# Substitutions in a minibinder against an SRCR domain-containing protein

The target, from an Actinomycetes SRCR domain-containing protein: MNESLPADVADVLAAVLNGDTLAHIALQRQVPHLSVRARCTCGCGTAYFQLDTGKVEAAPTGPGTVVAGEAQLVTEAGECPGEVLVFTQDGYLSWVEVCSWSDDLEVTLAAARHWLRTGS

The starting 94-residue minibinder: GLGELRKILSEVLNKEFKSLEEILEYVRRIEKIVEKAEDKKELEEMEELTIEIAMVFMKKAQFPGVSEEENHRNRHTIRDGLKPIFRLIKEKLQ

Folding the sequences together gives this model.
Amino acid sequence: MNESLPADVADVLAAVLNGDTLAHIALQRQVPHLSVRARCTCGCGTAYFQLDTGKVEAAPTGPGTVVAGEAQLVTEAGECPGEVLVFTQDGYLSWVEVCSWSDDLEVTLAAARHWLRTGS
Amino acid sequence: GLGELRKILSEVLNKEFKSLEEILEYVRRIEKIVEKAEDKKELEEMEELTIEIAMVFMKKAQFPGVSEEENHRNRHTIRDGLKPIFRLIKEKLQ
């Protein structure tokens, strides 16, 4: 576990990057070296990362900005109020974004921690 | 109906979006399709398809020459356009 990451970020990254693909395995190796440099000012919890690229190798996600991880949010009631996206830049973790299309549920990254495991 | 939404999903999966406006045109098409639907089982399936399409939009709203801050705002604009559609589906399902 990366103790420098806020809990909402750490939990979401663990849940979203949990595949056995080469890309997810490589990105999980980056997580211990990650810190949050900024959050979106809107209060949603979207987190922008800082990473020392000299300490880890790029993941095989391709050049430029890529969505390397995606997970649908599913509430206890079975609704899908949004999703989480994990972005890489040139193979390095760059930010995690929480996306909401619900008017009546407050969807934040903190809330997303609880809605990523309902489909298993 | 549902066939129209399935066609939209296929189109957006294969499309590179150059601008926010291209996505918003699809959002308006989806809204018109949902406005016409009355069957409850059809509307439930439309909700699922619209979620799939929304997820494609969020992944592809990274336009050439546009900063991450602006792309973030653009994704917010797309979500604002989708909210009335989901609200309408919920209203029709009650």

The target site spans strands bearing Y48, E70, F87, W95 and E97, and loops bearing C80, W101 and D103. All structures and binding outcomes here are computed, not measured.

Every substitution is made in the binder and compared with the reference, the best design so far.

## Q62→L

Binder loop residue Q62 rests against the target's T65 and F87. Does Q62→L make the binder stick better?

Prediction: Yes, modelled binding improves. Leucine keeps both contacts and probably suits the aromatic ring better than a polar amide does. This mutant becomes the reference.

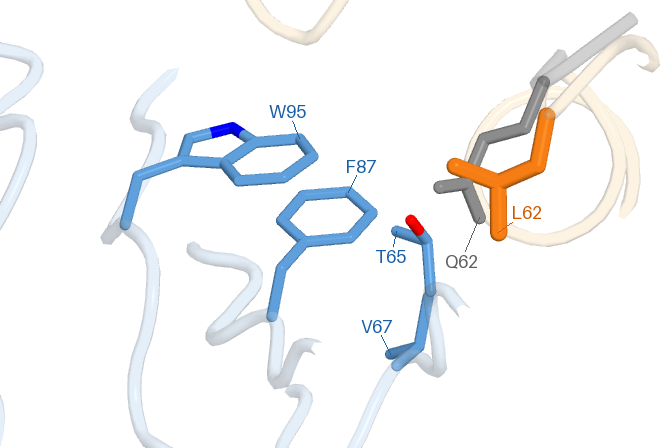
Q62→L (old side chain gray, new orange), with target T65, V67, F87 and W95 in blue. Here and below, any dashes link polar atoms that lie close in one sampled model; only those that persist from model to model count as bonds in the text.

## T50→V

T50, in binder helix 3, makes no lasting target contact. Would T50→V count as affinity-maturing?

Prediction: No, predicted affinity stays flat. Valine does not engage the target either, and threonine stays.

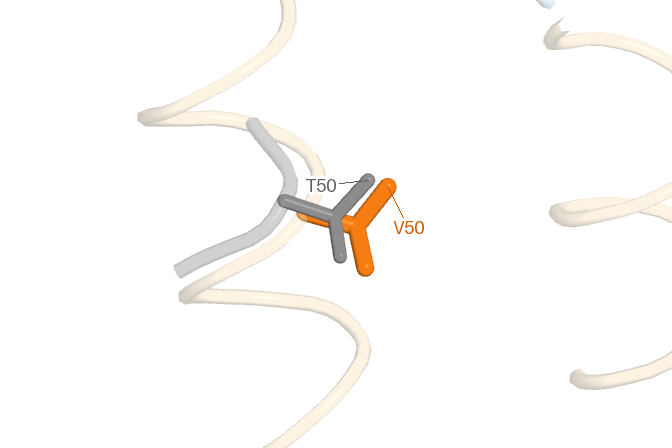
T50→V, with no target residue close enough to draw.

## L62→G

The binder's L62 lies against target T65 and F87. Should L62→G keep, gain or lose binding?

Prediction: It is expected to lose binding. Glycine gives up both contacts, supporting the idea that nonpolar bulk helps here. Leucine stays.

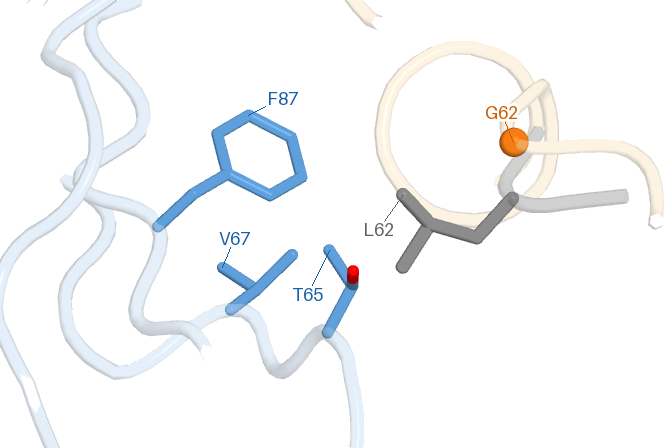
L62→G beside target T65, V67 and F87.

## F86→K

F86, in binder helix 4, leans on target W101. Does the F86→K mutant hold on as well as before?

Prediction: No, its modelled hold is weaker. Lysine still reaches W101, but likely matches the indole less well than a ring does. Binder I51, M55 and K90 also lose their respective contacts with target C80, E70 and D104.

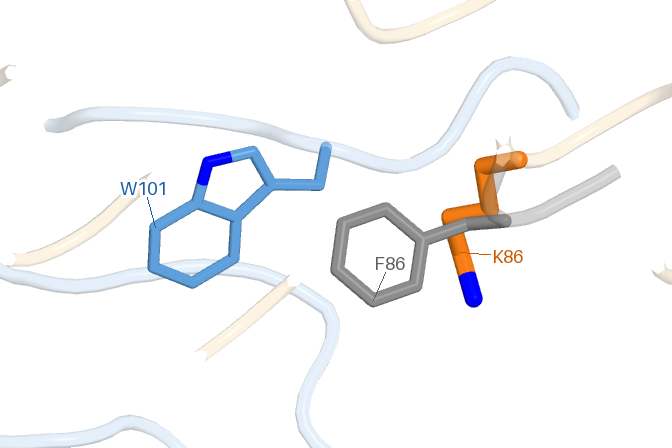
F86→K beside target W101.

## M58→K

M58, in binder helix 3, sits against target E83. Does M58→K tighten binding?

Prediction: No, computed binding is far worse. Lysine touches target C99 and forms no salt bridge with E83. Partly burying an unpaired charge may be the cost: a nearby acid does not guarantee a partner.

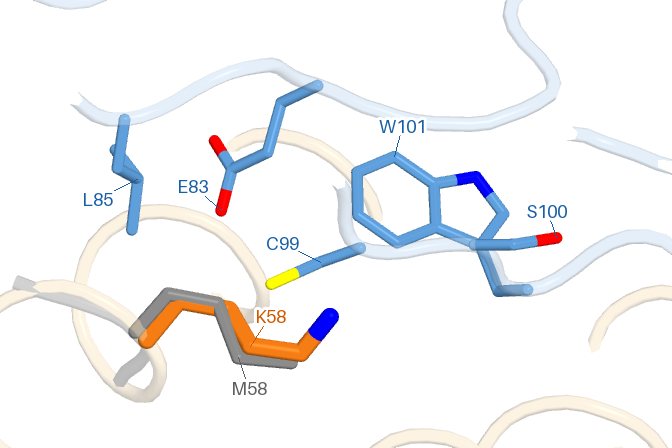
M58→K among target E83, L85, C99, S100 and W101.

## E68→P

E68, in binder helix 4, makes a salt bridge with target R37, hydrogen-bonds to S94 and touches Y48 and W95. Would E68→P mature affinity?

Prediction: Yes, predicted affinity rises. Proline keeps only the aromatic contacts, but binder E69 takes over the R37 bridge and meets Y48, while binder N71 reaches W95. The rigid, nonpolar ring may suit this patch and settle its neighbours. This mutant is the new reference.

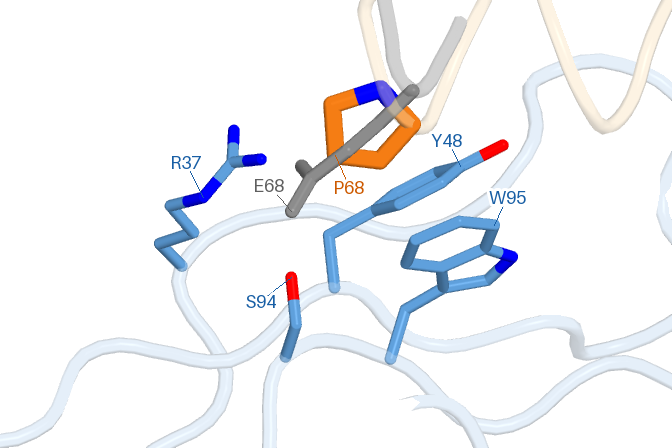
E68→P with target R37, Y48, S94 and W95.

## A54→M

A54, in binder helix 3, nestles against target W101. Is A54→M likely to keep, gain or lose binding?

Prediction: A large loss is expected. Methionine still touches W101, but binder M58 no longer does, and binder I51 and H76 part from target C80 and C42. The longer side chain probably wedges the surfaces apart.

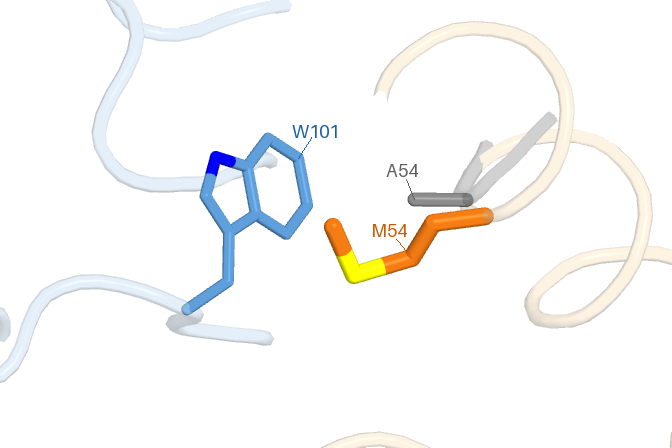
A54→M beside target W101.

## K59→R

K59, in binder helix 3, touches target V67 and forms a salt bridge with E70. Does K59→R hold on as well as the reference?

Prediction: Yes, about as well in the model. Arginine loses the V67 contact but retains the bridge, which may be what matters. Lysine stays.

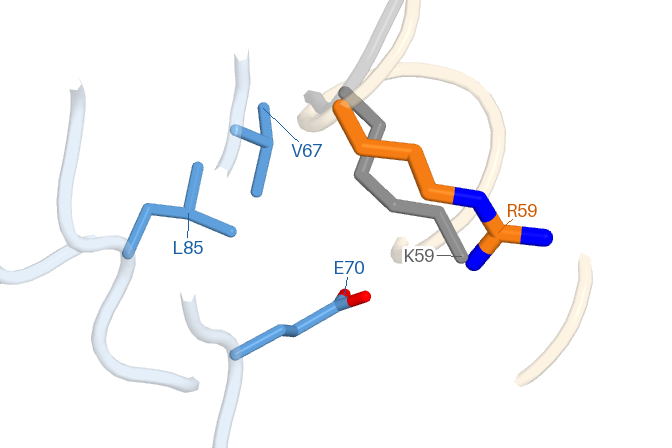
K59→R with target V67, E70 and L85.

## F86→A

The binder's F86 sets its ring against target W101. Does F86→A help the binder stick?

Prediction: No, predicted binding worsens. Alanine only grazes W101, and binder I51 loses target C80. Together with the lysine mutant, this suggests a need for a broad hydrophobic face.

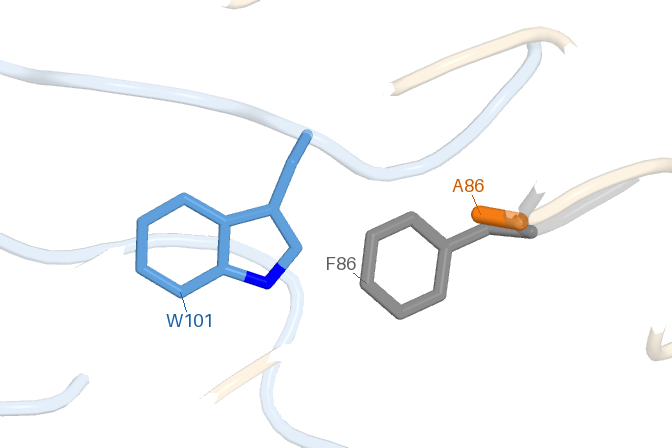
F86→A beside target W101.

## A54→G

The methyl group of binder A54 meets target W101. Is A54→G an affinity-maturing substitution?

Prediction: No, computed affinity falls sharply. Glycine hardly reaches W101, and binder I51, M55 and H76 lose target C80, Q72 and C42, respectively. Glycine may leave a gap and loosen the helix. With methionine also faring badly, the space appears alanine-sized.

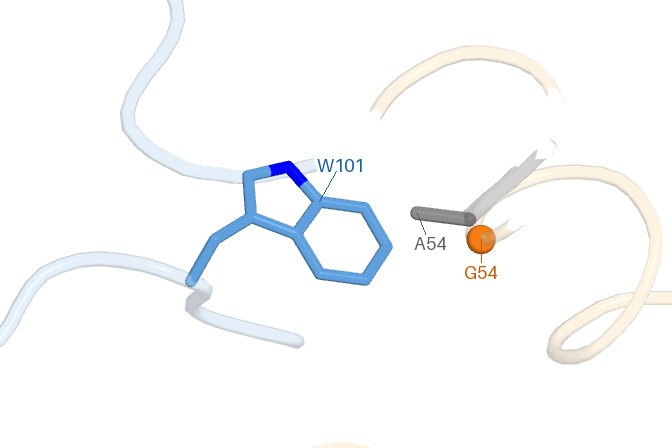
A54→G beside target W101.

## H76→F

H76, in binder helix 4, touches target C42. Should H76→F keep, gain or lose binding?

Prediction: It is expected to keep it. Phenylalanine finds no stable partner, suggesting that the C42 contact contributes little. Histidine stays.

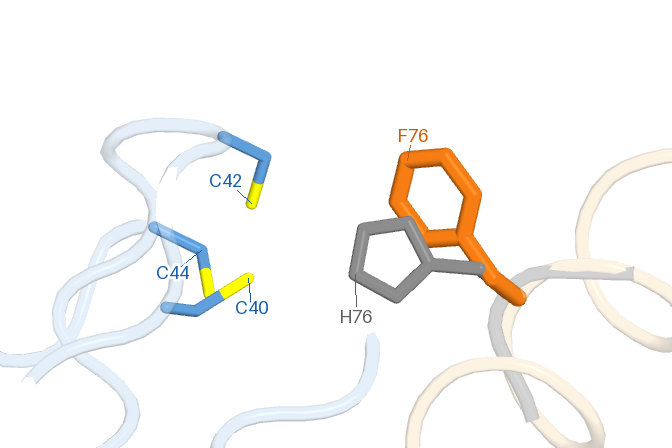
H76→F near target C40, C42 and C44.

## I51→K

I51, in binder helix 3, rests on target C80. Does the I51→K mutant keep its grip?

Prediction: No, it is predicted to hold less well. Lysine merely brushes target C80 and W101, while binder M58, H76 and K90 lose target W101, C42 and E79, respectively. A flexible, charged side chain seems a poor replacement for branched hydrophobic packing.

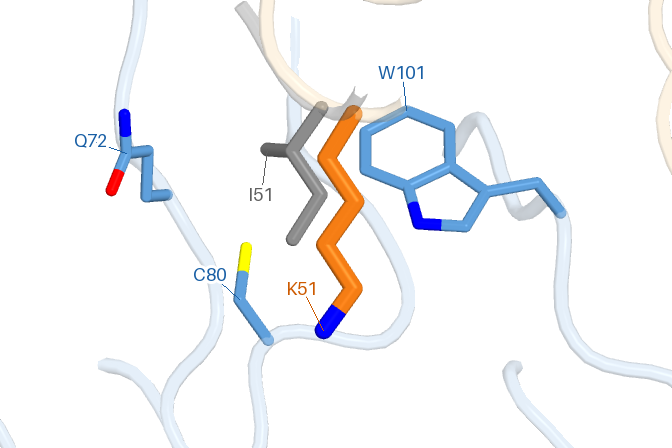
I51→K with target Q72, C80 and W101.

## E69→I

E69, in binder helix 4, pairs with target R37 and touches Y48. Does E69→I improve binding?

Prediction: No, modelled binding stays roughly level. Isoleucine keeps Y48 but loses the salt bridge, and binder L62 leaves target T65. The contacts do not explain why this costs so little. Glutamate stays.

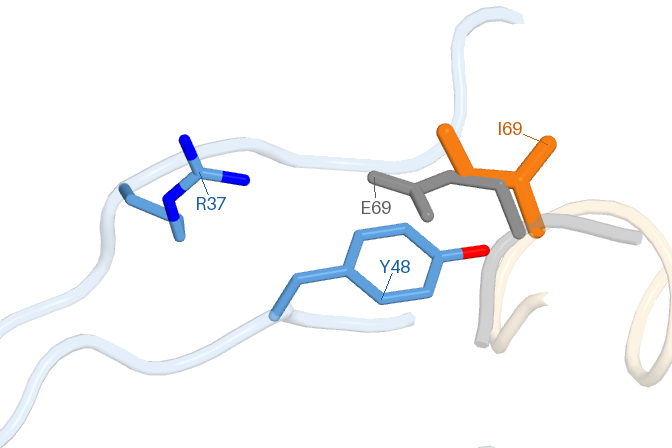
E69→I beside target R37 and Y48.

## N71→S

N71, in binder helix 4, lies against target W95. Would N71→S mature affinity?

Prediction: Yes, computed affinity improves. Serine touches the same tryptophan, so the contacts offer no clear reason, though a smaller side chain may fit more easily. This mutant becomes the reference.

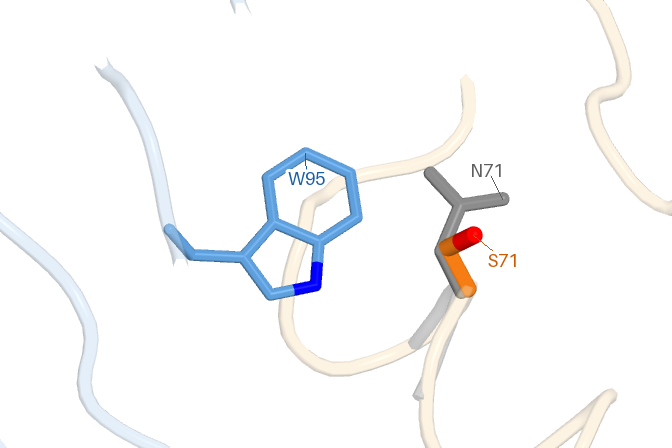
N71→S beside target W95.

## R79→G

R79, in binder helix 4, contacts target S100. Is R79→G likely to keep, gain or lose binding?

Prediction: It is expected to gain. Glycine only skims target S100 and W101, and binder H76 loses target C42, but binder R75 now meets target C99 and binder L82 meets W101. Removing bulk may let the helix sit closer. The substitution is carried forward.

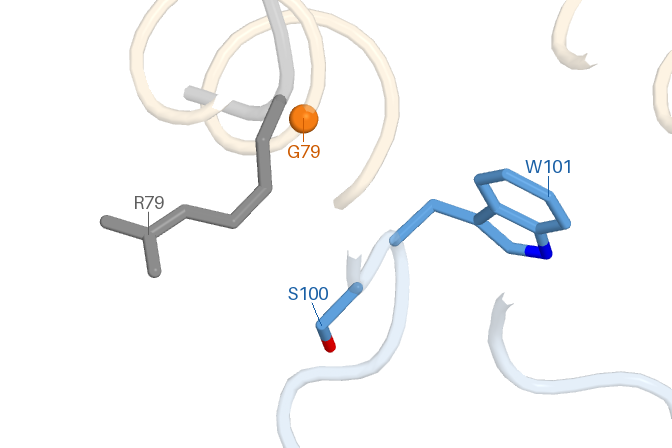
R79→G beside target S100 and W101.

## R87→Q

R87, in binder helix 4, forms a salt bridge with target D103. Does R87→Q hold on as well as before?

Prediction: Yes, its predicted hold is about the same. Glutamine loses the bridge and just brushes target D104. The charge pair may add little because water competes for it. Arginine stays.

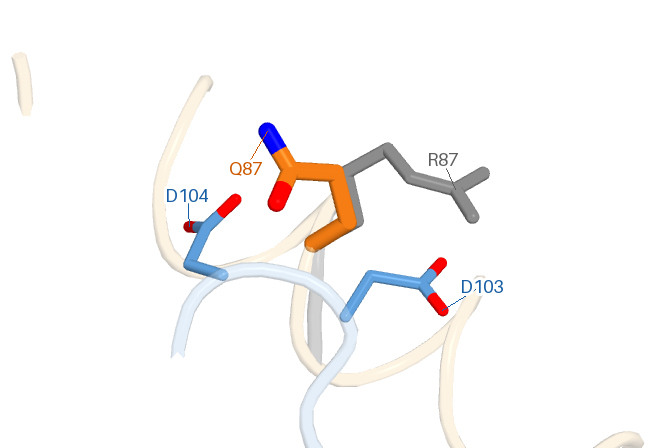
R87→Q near target D103 and D104.

## The resulting design

The best design combines Q62→L, E68→P, N71→S and R79→G. It is predicted to bind far better than the start, with a confidently modelled interface.

Its sequence: GLGELRKILSEVLNKEFKSLEEILEYVRRIEKIVEKAEDKKELEEMEELTIEIAMVFMKKALFPGVSPEESHRNRHTIGDGLKPIFRLIKEKLQ

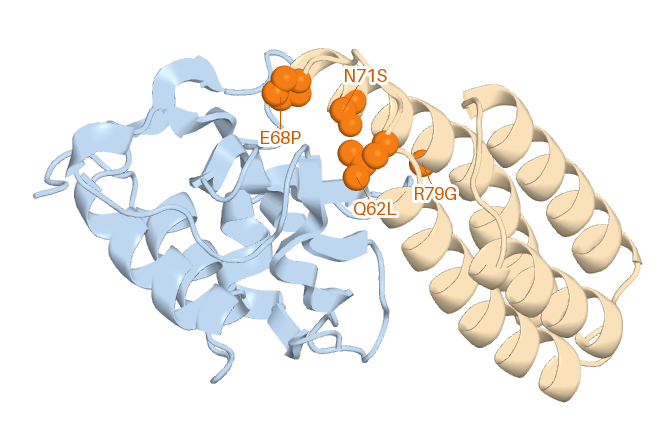
The final complex, with the target pale blue, the binder pale orange and side chains that differ from the start as orange spheres.

## What this target wants from a binder

The predictions favor a snug hydrophobic surround for target W101, built from binder A54, M58, L82 and F86, with I51 on nearby target C80. Position 54 does best with alanine, and 86 with its aromatic ring. They disfavor lysine at 51, 58 or 86, alanine at 86, and both methionine and glycine at 54.

Along the strands, they favor binder leucine at 62 against target F87, proline at 68 against Y48 and W95, and serine at 71 beside W95. At binder position 79, glycine outranks arginine, apparently by making room for neighbouring contacts.

Binder H72 and R75 make polar contacts with target E97, though neither is varied here, and either lysine or arginine at binder position 59 pairs with target E70. The salt bridges from binder E69 and R87 can each go with little predicted change. Overall, the predictions favor close, well-sized packing over preserving every charge pair.